# Designing a minibinder for a PTS EIIA domain

Greasy side chains gain from being buried, while charged and polar groups pay for losing their water unless they find a new partner. This site, on a PTS EIIA type-2 domain-containing protein from Enterobacterales, posed both problems at once: leucine, isoleucine and methionine shared its surface with histidines and residues of either charge.

Target sequence: MQLNSLLDARLLHLHQAPLQRDVLFRQIAGQLLSEELVTESYADALIAREQDHPTAMPLETMGVAIPHVDIEHIRQPKLVVVTCPEGIEFYQAEDPELTMRVQVIFFLLLNEKDAHLEFLMKLISLFQKTDEMNQLLSSASREAVMQLLANNLA

Starting minibinder, 68 residues: QIEIESVRVYEFPFSDYTYILVIVRVKYDGERYTLIFVFERDDDDNLYLARVIALDADGNNMYEIEIN

Modelled complex:
């Protein structure tokens, strides 16, 4: 799979106002369904997976999450990125009884197992780059974010 | 001398398998490095080491070893 094909400026939602997690998930899922990128089952699967297995992780200066589903719900592989400086409340991956604020959310639309491993590794490596993550969160430019993602995820 | 500063463990489950990431922050000779061990747990609860990555102080990939 070519990782640069996952990037799409239409799927960048920069400096989103804070919402409840599941409200955001349904808004994103609605966009993805209307663009025929996911099946009708995607929204419920996404919400259930995050409820059952939270993905939020604390980084040095922010929280991130990587909500994902099994490949059967994905029609076309893509990456959705949402930034929200005020944060959205998620349960923590390491302790699902605790909550945290998440400022950057990566929705993984992957339809192959090998793609999950490869992309997850690139995301985790990016998460270690504090200056890159700070630039990602602070940027209001779709072009700048696209270039940052292409440089780190390709 | 290697000093372990932190160890974090994350699970990323799917229906048929789970990736388990062990992220180790170390300090060596005054510099910080990050080691990432990726395990895959299959449906039969077999655990395999799939990937090892070492990152330098700036977060850049130094070594990556793919394990079958």
């Amino acid at each position: 799979m070519q990782l640069n094909s996952l990037l799409d400026a239409r799927l960048l939602h920069l400096h989103q106002a804070p919402l409840q997690r599941d409200v955001l998930f349904r808004q994103i899922a609605g966009q993805l369904l209307s663009e025929e990128l996911v099946t009708e089952s995607y929204a419920d699967a996404l919400i259930a997976r995050e409820q059952d297995h939270p993905t939020a992780m604390p980084l040095e200066t922010m929280g991130v999450a990587i909500p994902h589903v099994d490949i059967e719900h994905i029609r076309q592989p893509k990456l959705v990125v949402v930034t929200c400086p005020e944060g959205i409340e998620f349960y923590q991956a390491e302790d699902p009884e605790l909550t945290m604020r998440v400022q950057v959310i990566f929705f993984l639309l992957l339809n192959e197992k090998d793609a999950h491993l490869e992309f997850l590794m690139k995301l985790i490596s990016l998460f270690q780059k504090t200056d890159e993550m700070n630039q990602l969160l602070s940027s209001a430019s779709r072009e700048a974010v696209m270039q940052l993602l292409a440089n780190n995820l390709a | 001398q290697i000093e372990i500063e932190s160890v974090r463990v994350y699970e990323f489950p799917f229906s048929d398998y789970t990736y388990i990431l062990v992220i180790v922050r170390v300090k060596y000779d005054g510099e910080r490095y990050t080691l990432i061990f990726v395990f895959e747990r299959d449906d039969d609860d077999n655990l395999y080491l799939a990937r090892v990555i070492a990152l330098d102080a700036d977060g850049n990939n130094m070594y990556e070893i793919e394990i079958n």

All structures and outcomes here were model predictions, and none was tested experimentally. A script chose the replacements, and each mutant was built on and compared with the best design so far, called the reference. Replacements always refer to binder residues.

1. Per the model, F12I with Y17W probably did not alter affinity, and the starting design remained the reference. In the first strand, isoleucine still met target I66, H68 and L120 but fell short of M57. In the following loop, tryptophan lay against target K113 without tyrosine's hydrogen bond to H116. New contacts elsewhere with target L117 and M121 may have offset these losses.

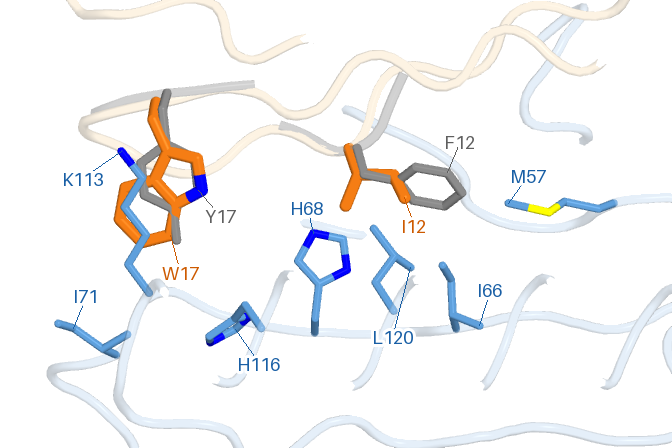
F12I and Y17W, with old side chains in gray, new ones in orange and target residues, including M57, H68, K113 and H116, in blue. Each close-up shows one of several predicted models, with close polar atoms joined by dashes; some don't hold up in repeat predictions, and the text doesn't count them.

2. Y17F with I23E likely disfavored complex formation, and the pair was dropped. Phenylalanine kept the loop's contact with target K113 but could not hydrogen-bond to H116. In the second strand, glutamate bonded to target Q128, where isoleucine had only grazed I124. Placing a charge near that nonpolar residue may have cost more than the new bond returned.

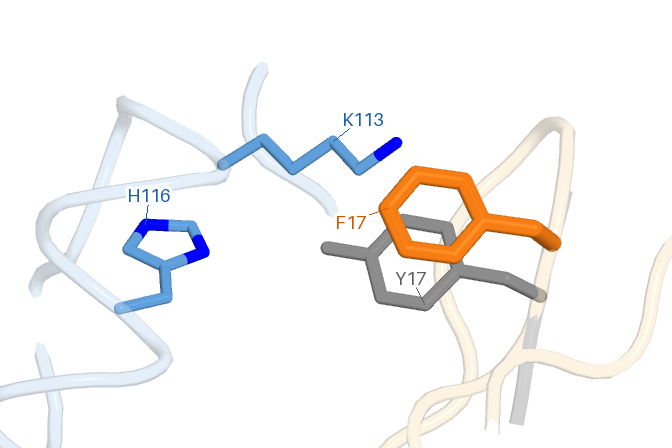
Y17F beside target K113 and H116.

3. P13Q, Y19W, R51N and L55A, placed in the reference, seemed unfavorable to predicted binding. Glutamine preserved the first strand's backbone hydrogen bonds to target R49 and H68. In the second strand, tryptophan covered the target helix but gave up a bond to the K113 backbone. In the fourth, asparagine remained marginal, and alanine lost leucine's contacts with target S125 and Q128. Either loss could have contributed.

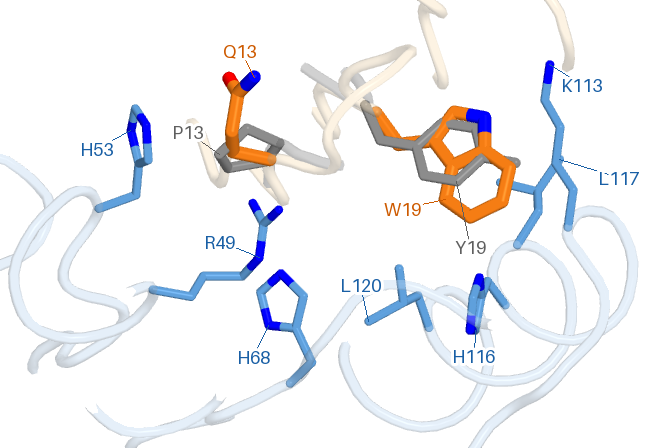
Y19W and P13Q with target R49, H53, H68, K113, H116, L117 and L120.

4. Next came T34I with A50R. Predicted verdict: a gain, making this mutant the reference. In the third strand, isoleucine rested against target Q128 as threonine had, with more nonpolar surface to offer. In the fourth, the long arginine reached target L117, which alanine had not. Fuller coverage of the helix was a plausible cause, though neither replacement was tested alone.

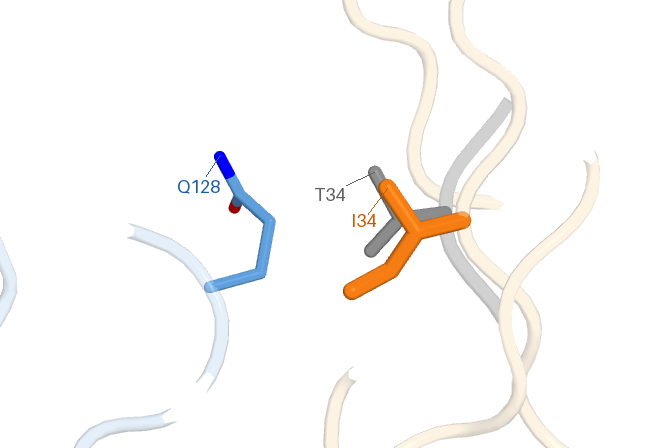
T34I next to target Q128.

5. In silico, the affinity of the Y19W and I36L mutant was on par with the reference, which was retained. Tryptophan lay over target K113, L117 and L120, without tyrosine's H116 contact or its bond to the K113 backbone. In the third strand, leucine met target I124 just as isoleucine had. The larger ring may have compensated for the missing bond.

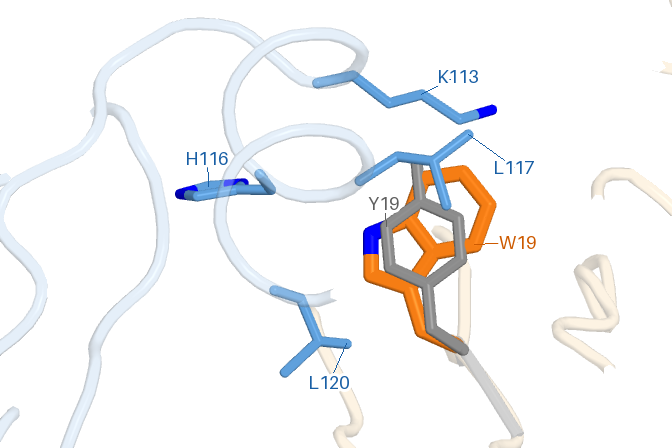
Y19W among target K113, H116, L117 and L120.

6. With F12N, E40F, R51G and E64A, the modelled complex seemed far more loosely bound. Asparagine made a backbone bond to target R49 but abandoned the nonpolar contacts with I66 and L120. E40F, in the third strand, removed a salt bridge to target K113, and R51G removed another to E118 along with packing against the helix. Binder position 64 had been peripheral. The losses probably added up.

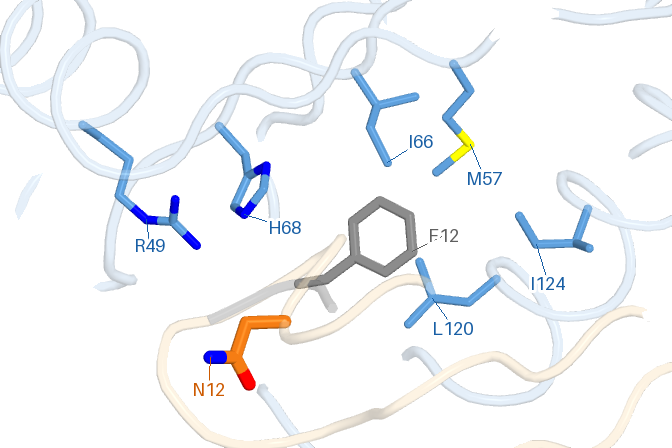
F12N with target residues including R49, I66, H68 and L120.

7. According to the model, P13N with Y17N probably lowered affinity. Binder N13 kept the backbone bond to target R49 but lost the one to H68 and the contact with H53. Binder N17 only brushed target K113 and made no bond to H116. A small amide was presumably a poor substitute for a ring lying along the lysine's carbon chain.

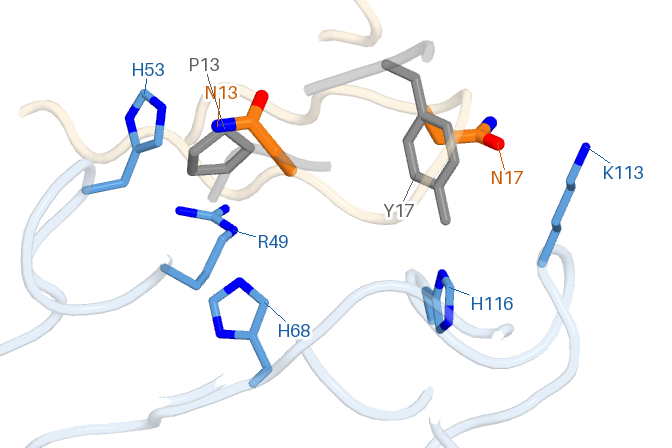
P13N and Y17N with target R49, H53, H68, K113 and H116.

8. F14V, Y17E, L21H and E40D likely disfavored complex formation severely. The model could not settle on a reliable placement for this mutant, so its contacts were unknown. In the reference, the two loop rings had touched target H68, V69, K113 and H116, the leucine had met I124, and the glutamate had paired with K113. Shrinking these side chains or making them polar together may have removed too much support.

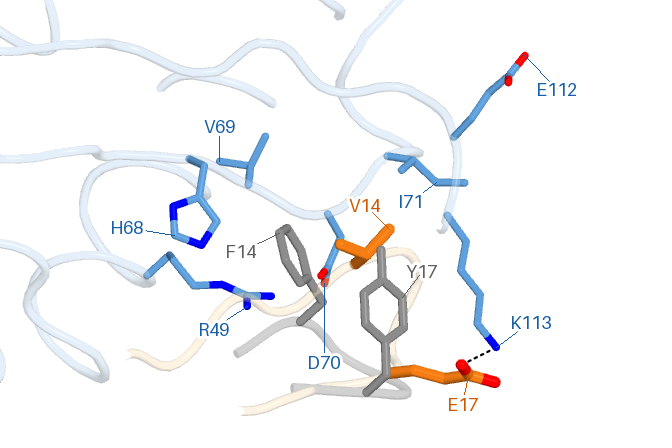
F14V and Y17E with target residues including H68, V69, D70 and K113.

9. Y17F with V26I appeared inconsequential for predicted binding, and the reference stood. Phenylalanine again kept the contact with target K113 and lost the bond to H116, while binder position 26 stayed out of the interface. This suggested that the tyrosine hydroxyl was dispensable, and that I23E had been the likelier problem in mutant 2.

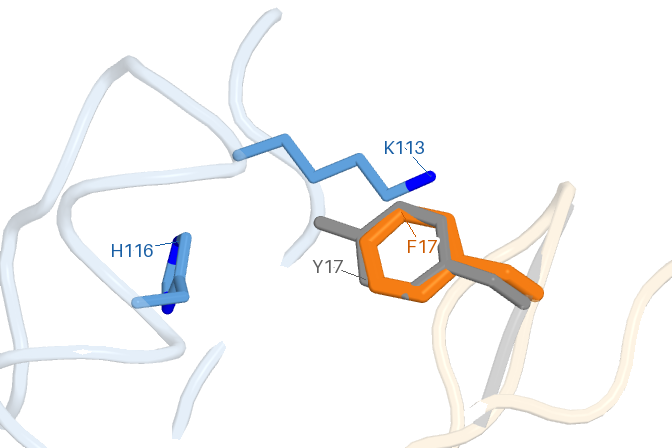
Y17F with target K113 and H116.

10. P13V, F14H, S15T and Y17F were assessed together. Computed verdict: a gain, and all four entered the reference. Valine retained the backbone bonds to target R49 and H68, threonine bonded to D70 as serine had, and phenylalanine stayed against K113. In the loop, histidine gave up target V69 but kept a ring against H68 and H116 while adding a hydrogen bond to H116. That bond may have helped, but its effect was not isolated.

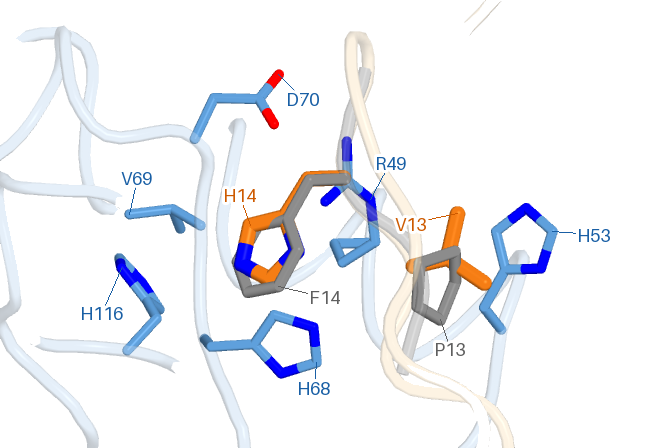
F14H and P13V with target R49, H53, H68, V69, D70 and H116.

11. With E5L, H14F, L21I and R51Q, computed affinity was level with the reference, so none was kept. Restoring phenylalanine traded the bond to target H116 for contact with V69, which argued against that bond alone explaining the previous gain. Isoleucine matched leucine against target L120 and I124, glutamine kept M121 but released L117, and binder position 5 made no lasting contact.

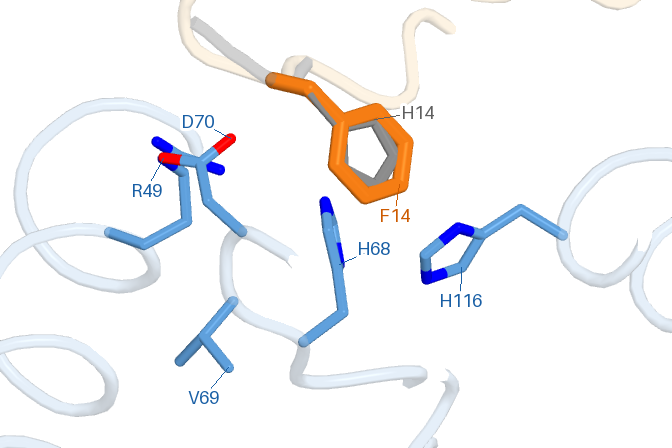
H14F near target H68, V69, D70 and H116.

12. With Y19G and V38I, the predicted complex seemed much more loosely bound, and no trustworthy binding geometry emerged. The tyrosine had spanned target H116, L117 and L120 and bonded to the K113 backbone, while the third-strand valine had touched L117. Glycine offers no side chain and tends to destabilize strands, making it the likelier cause, although crowding by isoleucine could not be excluded.

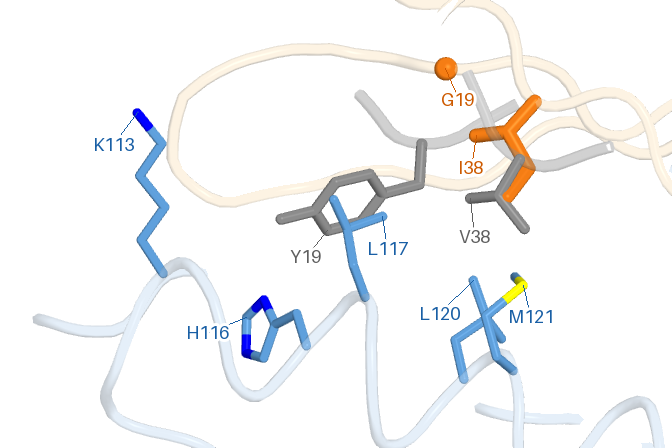
Y19G and V38I with target K113, H116, L117, L120 and M121.

13. Per the model, T15I, Y19T, E40A and R51K probably lowered affinity sharply. Isoleucine touched target D70 without threonine's hydrogen bonds, and binder T19 scarcely reached target L117. Alanine erased the salt bridge to target K113, while lysine lost arginine's hold on L117 and M121. The result again fitted a need for a large ring at binder position 19, though polar losses came with it.

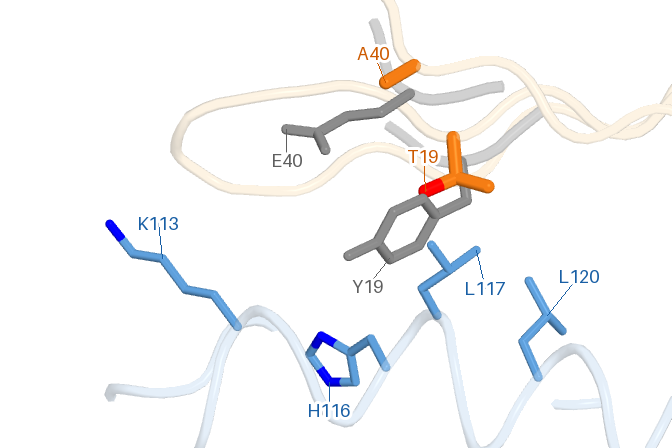
Y19T and E40A with target K113, H116, L117 and L120.

14. R8E, V9S, Y10H and R50L likely worked against complex formation. In the first strand, glutamate put a negative charge near target E94, where arginine had formed a salt bridge. Histidine kept target M57 but lost tyrosine's reach to A93 and E94. Binder positions 9 and 50 were marginal before and after, so repulsion and the smaller ring were the more plausible causes.

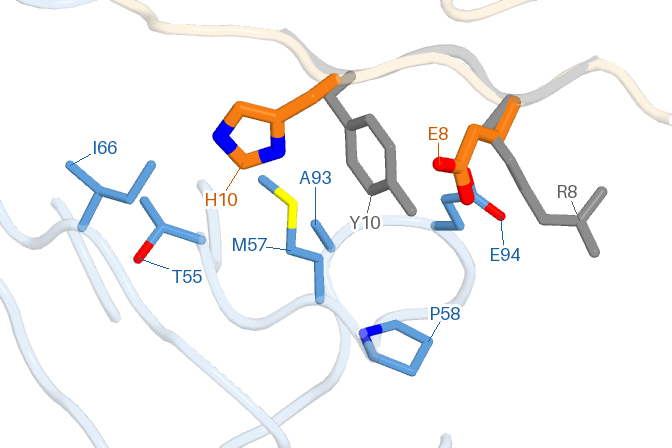
Y10H and R8E with target residues including M57, P58, A93 and E94.

15. Introducing Y10M, F12L, H14Q and R25L seemed unfavorable to modelled binding. Methionine left target A93 and E94 for I66, I124 and F127, while binder L12 lost target I66. Glutamine bonded to the backbone of target V69 and I71 but no longer lay against H68, and R25L removed the second strand's bond to target Q128. The new contacts apparently did not repay the loss of the rings and the arginine.

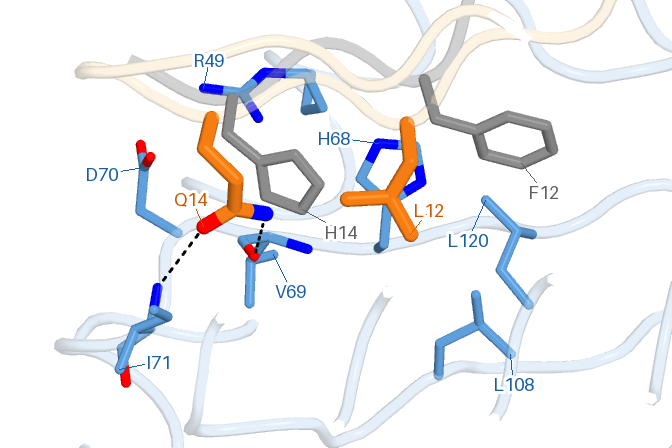
H14Q and F12L with target residues including H68, V69, I71 and L120.

16. Next came Y19W, L21I, V38A and R51Q. Predicted verdict: a gain, and this mutant became the reference. Tryptophan covered target K113, H116, L117 and L120, bonding to H116 instead of the K113 backbone. Isoleucine kept target L120 and I124, alanine touched L117 and M121, and glutamine retained M121. Since Y19W had brought no gain in mutants 3 and 5, its company probably mattered: the small alanine may have made room for the larger ring.

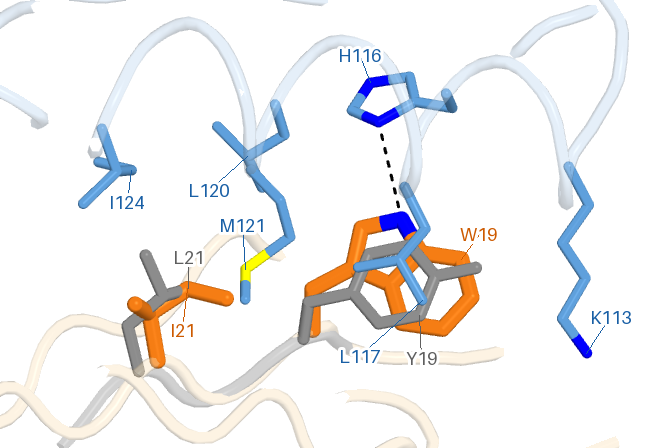
Y19W and L21I with target K113, H116, L117, L120, M121 and I124.

17. In silico, the R8H, H14F, D44K and D45G mutant roughly matched the reference in affinity and was not adopted. Histidine replaced the salt bridge to target E94 with a hydrogen bond and close contact. Phenylalanine lost the bond to target H116 but added contacts with V69 and D70. Both looked like even trades, and binder positions 44 and 45 stayed clear of the target.

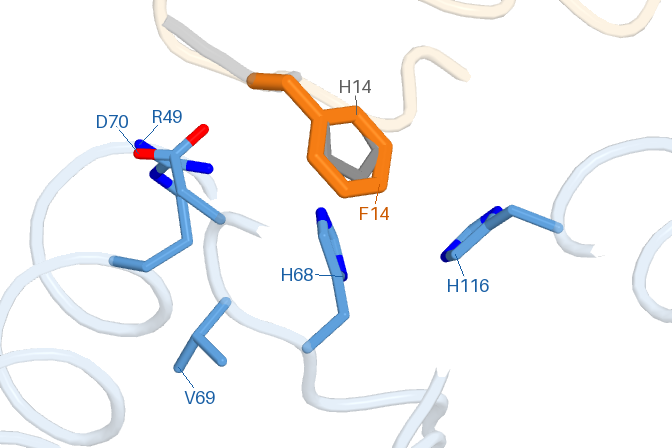
H14F with target R49, H68, V69, D70 and H116.

The best design overall was mutant 16, with a confidently modelled interface and far better predicted binding than the start. It carried T34I and A50R, then P13V, F14H, S15T and Y17F, and finally Y19W, L21I, V38A and R51Q.

Final sequence: QIEIESVRVYEFVHTDFTWIIVIVRVKYDGERYILIFAFERDDDDNLYLRQVIALDADGNNMYEIEIN

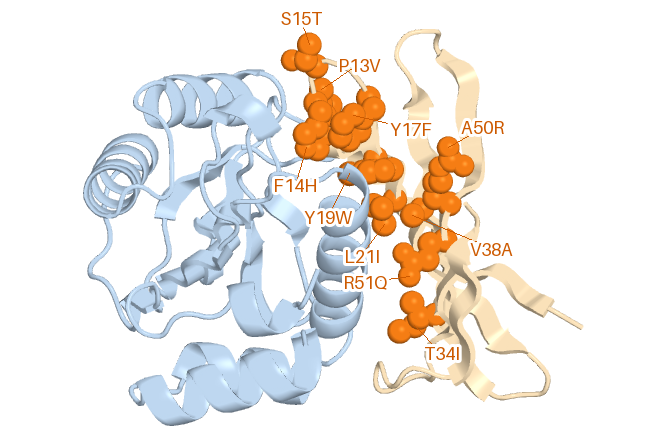
The whole final complex, with the target in pale blue, the binder in pale orange and side chains that differ from the start as orange spheres.

The predictions favored a largely nonpolar sheet laid over target L117, L120, M121 and I124. Its anchor appeared to be a large aromatic at binder position 19, surrounded by aliphatic side chains at 21, 23, 36, 38 and 53, with tryptophan doing best in a design that had alanine at 38. They also favored rings at binder positions 10, 12, 14 and 17, although isoleucine was tolerated at 12, and histidine or phenylalanine served at 14.

Around that core, the favored designs gave polar target residues a partner: a cation or hydrogen-bond donor at binder position 8 for E94, a hydroxyl at 15 for D70, arginine at 25 for Q128 and glutamate at 40 for K113. Binder position 13 bonded through its backbone to target R49 and H68. Since replacements always came in groups, the warnings were inferences, but the predictions argued against acids at binder positions 8 and 23, small or polar non-aromatic residues at 12, 17 and 19, and giving up the glutamate at 40.